# Point mutations in a minibinder against a KTSC domain-containing protein

The target was a KTSC domain-containing protein from Eubacteriales.

Target sequence: MLNETVRHIKYGLGKVAEVDQNHIWVSFSGEAGTKLFLYPDAFERFLSFESQGLQEEALSALAAAGAKKKEEEAMRLFRYKVYEAQRKREQSELLKRRRKAAREKAVREKMPREKAMAEHGGMISVEGQVK

Starting minibinder sequence: SKSLRDIISDYVLAVKSSDDPRRQLRLLEEAIDELLREIERRNLSPEAKRRLRRALRRLRRDVKEAKKMPAKAGELAQLILNEVVRVYMRLEAQ

All structures and effects on binding described here came from computation rather than measurement.

(1) The binder mutation p.Asn82Ile, in helix 4, ranked lower than the starting design, which remained the incumbent. Asn82 had formed hydrogen bonds with the target's Asn22 and Glu71. The mutant could not be placed reliably on the target, but an isoleucine side chain cannot make such bonds, so the loss of polar pairing was a plausible cause.

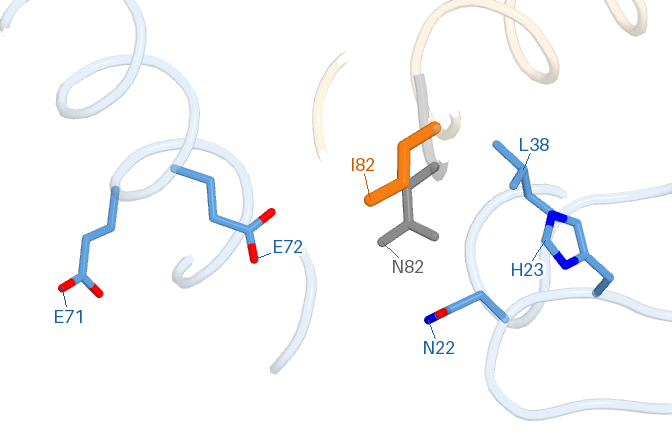
The site of p.Asn82Ile, with the old side chain in gray, the new one in orange and target residues, including Asn22 and Glu71, in blue. Only one of the repeated predictions is pictured each time, with dashes for its possible hydrogen bonds; the text counts only contacts that most of the models share.

(2) With p.Ala93Ile, at the end of helix 4, predicted affinity was essentially unchanged, and the incumbent stayed. Ala93 had rested against the target's Phe46. The modelled complex with isoleucine was uncertain, so the tie did not establish that the larger side chain fitted there.

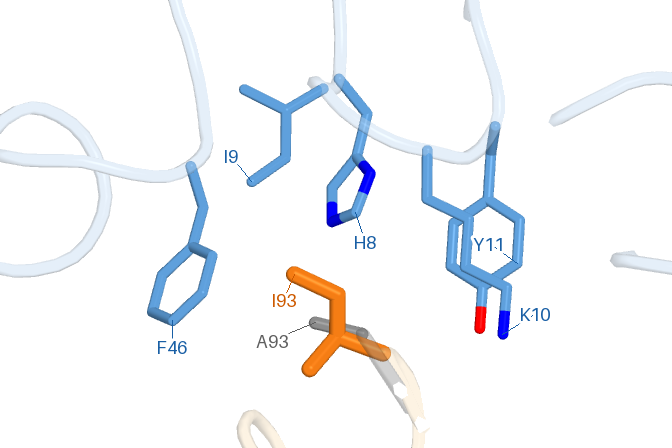
Mutation p.Ala93Ile beside target residues Lys10, Tyr11 and Phe46.

(3) The design carrying p.Leu13Arg, in helix 1, was predicted to bind far more tightly and became the incumbent. Leu13 had lain against the target's Trp25; arginine preserved that contact and added a salt bridge to the target's Glu18. Its long stem and charged tip probably suited this pairing of an aromatic ring with an acid. Elsewhere, binder Lys16 gained a hydrogen bond to target His23, binder Arg5 lost one to the backbone of target Thr34, and binder Arg90 came near target Arg45.

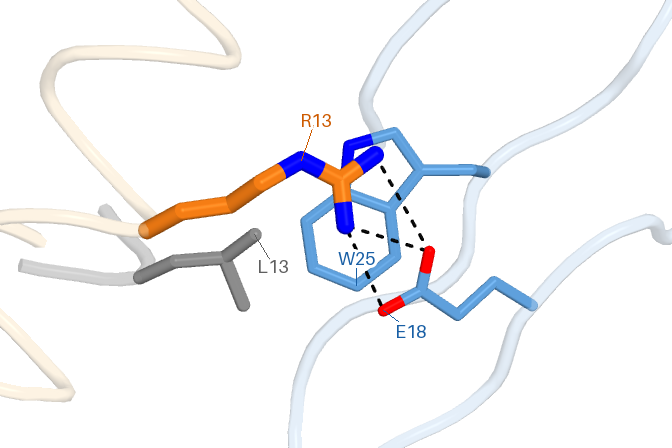
Mutation p.Leu13Arg with the target's Glu18 and Trp25.

(4) Computed binding went down with p.Ser9Thr, also in helix 1, and serine was retained. Both side chains hydrogen-bonded to the target's Trp25, but threonine also pressed against the ring, while binder Arg13 lost its contact with it. The added methyl group may have competed with Arg13, a cost apparently not offset by binder Arg5 regaining its bond to target Thr34.

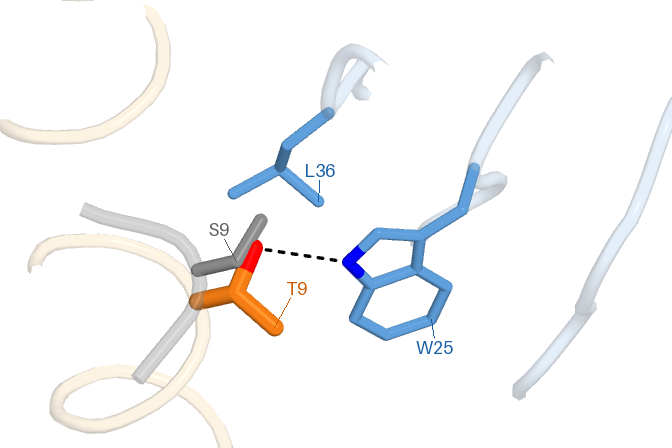
Target residues Trp25 and Leu36 around p.Ser9Thr.

(5) This round introduced p.Ala93Trp, which ranked far lower than the incumbent and was discarded. Alanine's contact with the target's Phe46 gave way to a complex with no dependable arrangement. The bulky indole may have been difficult to accommodate there, although no clash could be established.

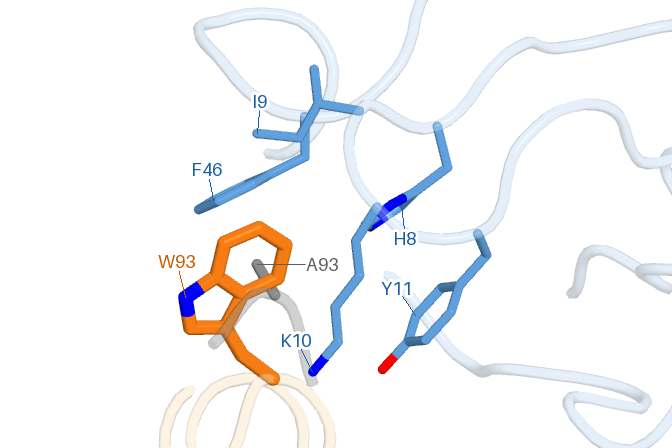
Mutation p.Ala93Trp near the target's His8, Tyr11 and Phe46.

(6) Lengthening an acidic side chain in helix 1 through p.Asp10Glu left computed binding about the same, and the mutation was not kept. Neither residue made a persistent contact with the target, consistent with a position outside the interface. Binder Arg5 lost its contact with target Gly33 at no evident cost.

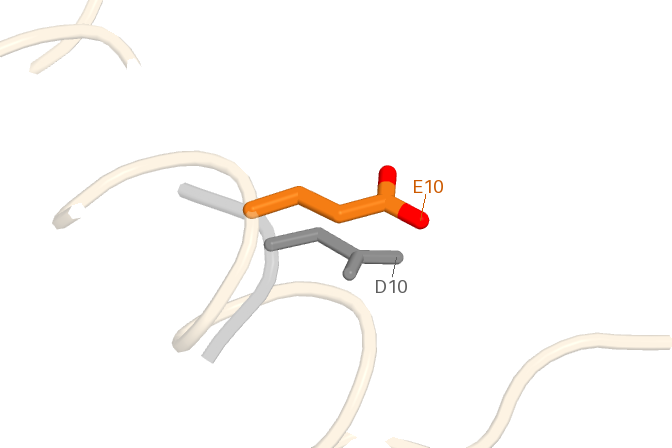
The site of p.Asp10Glu, with no target residue near enough to be drawn.

(7) In helix 3, p.Asp62Glu ranked about level with the incumbent and was not adopted. Aspartate had contacted the target's Phe78 and formed a salt bridge with its Arg79. Glutamate instead paired with the target's Arg76 and hydrogen-bonded to its Tyr80, while several other contacts rearranged. One set of interactions seemed to have replaced another of similar value.

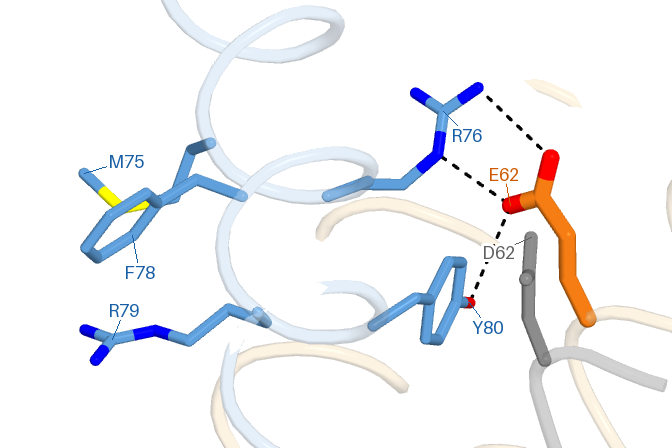
Mutation p.Asp62Glu among target residues Arg76, Phe78, Arg79 and Tyr80.

(8) Predicted affinity was far lower with p.Ala93Leu, so alanine again stayed beside the target's Phe46. As with isoleucine and tryptophan, no trustworthy binding geometry emerged. The site seemed to accommodate a small residue most readily, but size alone could not explain why leucine fared so much worse than its isomer isoleucine.

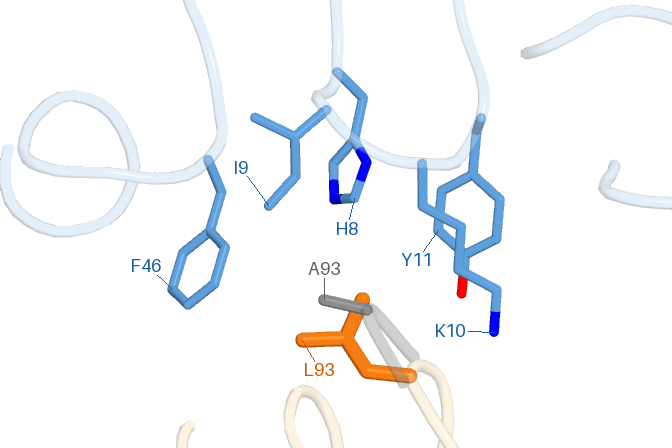
Target residues Ile9, Tyr11 and Phe46 around p.Ala93Leu.

(9) The helix 4 mutant p.Arg86Asn was predicted to bind far more weakly and was set aside. Arg86 had lain along the target's Leu38 and formed salt bridges with its Asp41 and Glu71. The mutant's placement was unresolved, but a short, neutral amide presumably lacked both the reach and the charge for this acidic patch.

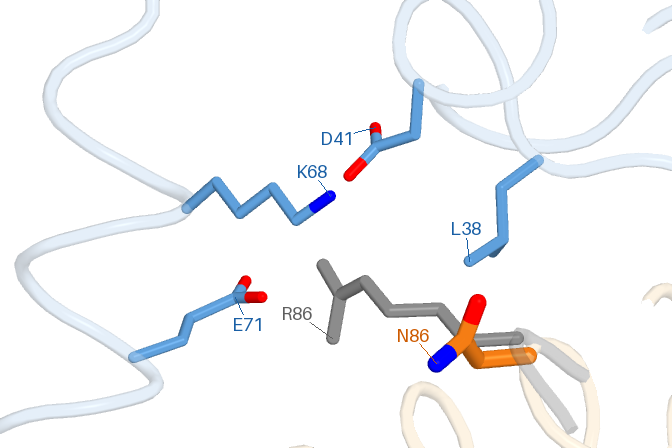
Mutation p.Arg86Asn with target residues Leu38, Asp41 and Glu71.

(10) At the binder's C-terminus, p.Gln94Gly lowered predicted affinity and was not carried forward. Gln94 had made a backbone hydrogen bond to the target's Lys10, whereas glycine only grazed that residue. Because glycine retains the backbone atoms needed for such a bond, its greater flexibility may have loosened the end of the chain.

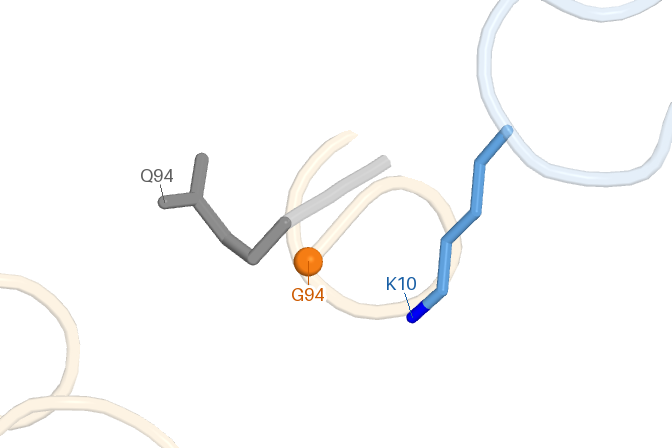
Mutation p.Gln94Gly next to the target's Lys10.

(11) The ranking hardly moved with p.Val85Leu, in helix 4, and valine was retained. Both residues sat against the target's Leu36 and Leu38, suggesting that this hydrophobic surface accepted either aliphatic side chain without rewarding the extra carbon. The hydrogen bond between binder Lys16 and target His23 was lost without an apparent net penalty.

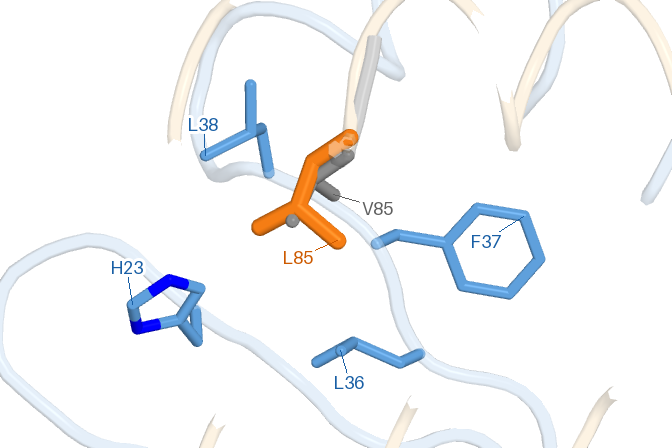
Target residues His23, Leu36 and Leu38 around p.Val85Leu.

(12) Computed binding went down sharply with p.Met89Phe, one turn further along helix 4, and the incumbent stood. Met89 had nestled among the target's Phe37, Leu38, Ala42 and Phe46. The phenylalanine complex was too uncertain to interpret, but a rigid ring probably could not follow contours that flexible methionine had filled.

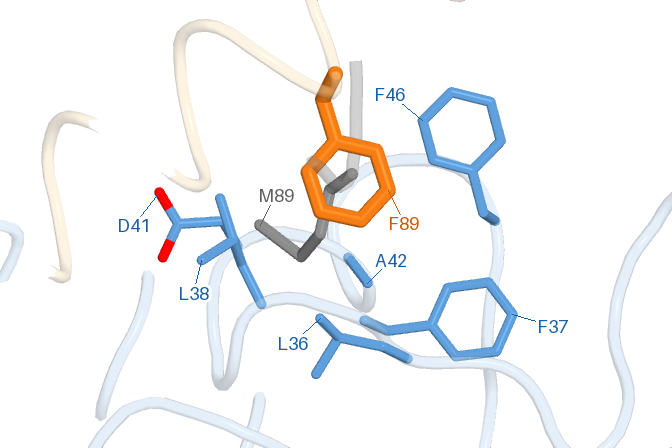
Mutation p.Met89Phe amid the target's Phe37, Leu38, Ala42 and Phe46.

(13) The mutation in this round, p.Leu59Glu in helix 3, made little difference to predicted affinity and was not kept. Leucine had only brushed the target's Arg79, whereas glutamate formed a salt bridge with its Arg76. Binder Arg58 meanwhile left target Arg79 and paired with target Glu73, but also approached the like-charged Arg76. As in round 7, new charge pairs on this helix brought no net benefit.

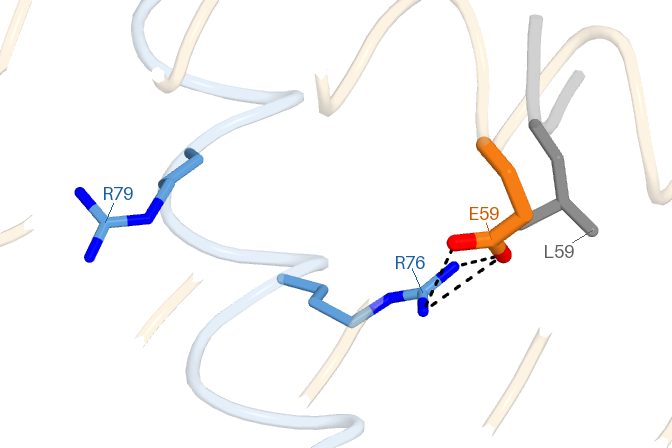
Mutation p.Leu59Glu with target residues Arg76 and Arg79.

(14) The charge reversal p.Arg90Glu, in helix 4, ranked higher and joined p.Leu13Arg in a new incumbent. Arg90 had held a positive charge close to the target's Arg45, and glutamate formed a salt bridge with that same residue. Turning repulsion into attraction was the likely source of the gain, although binder Asp62 also picked up a contact with target Met75.

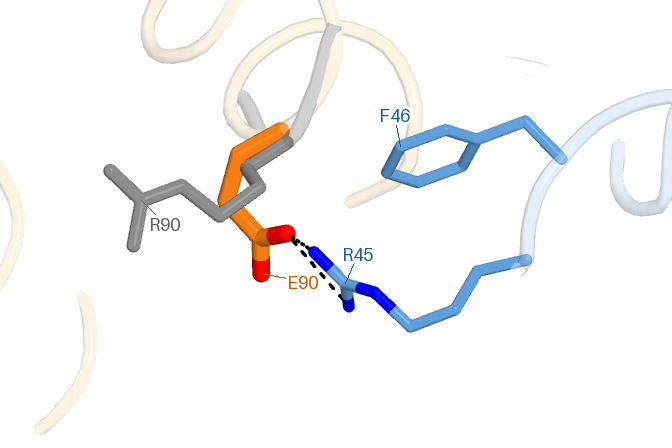
The target's Arg45 and Phe46 beside p.Arg90Glu.

(15) With p.Arg86Ser, the binder was predicted to bind much more weakly than the new incumbent, and arginine was retained. Serine scarcely reached the target's Leu38, the salt bridges to its Asp41 and Glu71 vanished, and the binder shifted position. Together with round 9, this suggested that the site depended on a long, positively charged side chain.

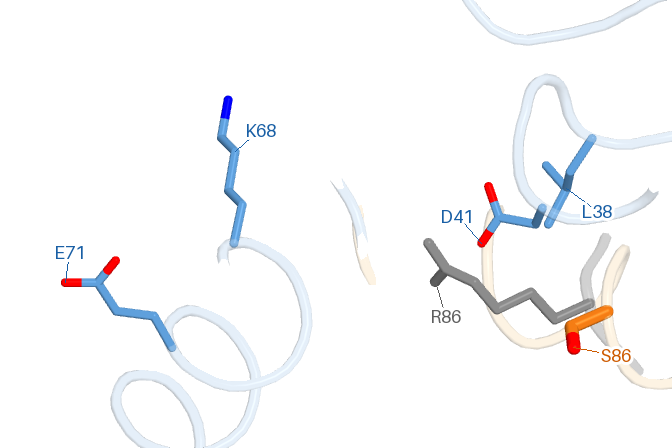
Target residues Leu38, Asp41 and Glu71 around p.Arg86Ser.

(16) Computed binding went up with p.Arg5Ala, in helix 1, and the mutation entered the incumbent. Arg5 had hydrogen-bonded to the backbone of the target's Glu31 and Ala32, but had also sat near its positively charged Lys35. Alanine simply rested against Lys35. The binder settled differently, with its Ser9 packing against target Trp25 and its Lys16 bonding to the backbone of target Asp20, while its Arg58 moved away from target Arg79. Reduced repulsion and the altered fit may have outweighed the lost bonds.

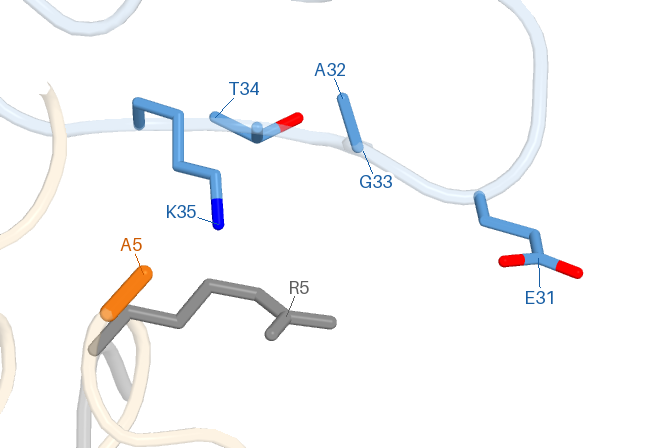
Mutation p.Arg5Ala alongside the target segment from Glu31 to Lys35.

The best design overall combined p.Leu13Arg, p.Arg90Glu and p.Arg5Ala. It ranked far higher than the starting design, and its interface was predicted with confidence.

Final minibinder sequence: SKSLADIISDYVRAVKSSDDPRRQLRLLEEAIDELLREIERRNLSPEAKRRLRRALRRLRRDVKEAKKMPAKAGELAQLILNEVVRVYMELEAQ

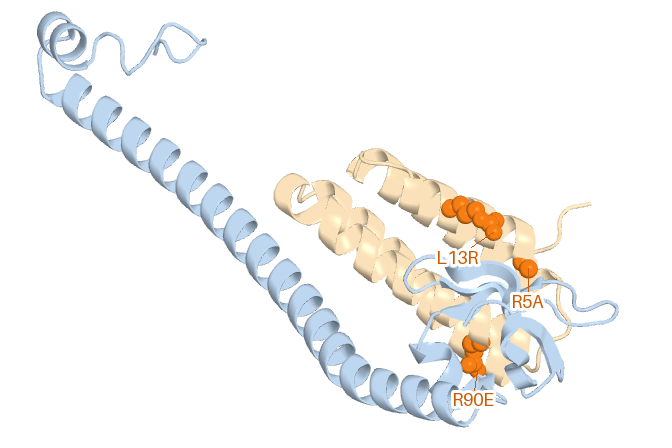
The whole final complex, with the target in pale blue, the binder in pale orange and the side chains that differ from the start as orange spheres.

Taken together, the predictions favored an interface carried by binder helices 1 and 4. On helix 4, Val85, Tyr88, Met89 and Ala93 covered the hydrophobic surface around the target's Leu36, Leu38 and Phe46. Position 85 accepted valine or leucine, position 89 preferred flexible methionine to phenylalanine, and of the residues tried at position 93, only alanine gave a well-defined complex. Polar binder residues bordered this patch: Asn82 met target Asn22, Arg86 paired with target Asp41, Glu90 with target Arg45 and Glu92 with target Lys35, while Gln94 made a backbone hydrogen bond to target Lys10.

On helix 1, the predictions favored a small, neutral residue at position 5, serine at position 9, and arginine at position 13 to span the target's Trp25 and Glu18. Binder Val12 and Lys16 added contacts around target His23, though, like binder Tyr88 and Glu92, they were never varied. The changes to avoid, by these predictions, were short, neutral residues at position 86, isoleucine at 82, phenylalanine at 89, leucine or tryptophan at 93, threonine at 9, glycine at 94, and positive charges facing the target's Lys35 or Arg45. New salt bridges were favored where they preserved packing or replaced a repulsion on the two main helices, whereas those on helix 3 left predicted affinity about the same.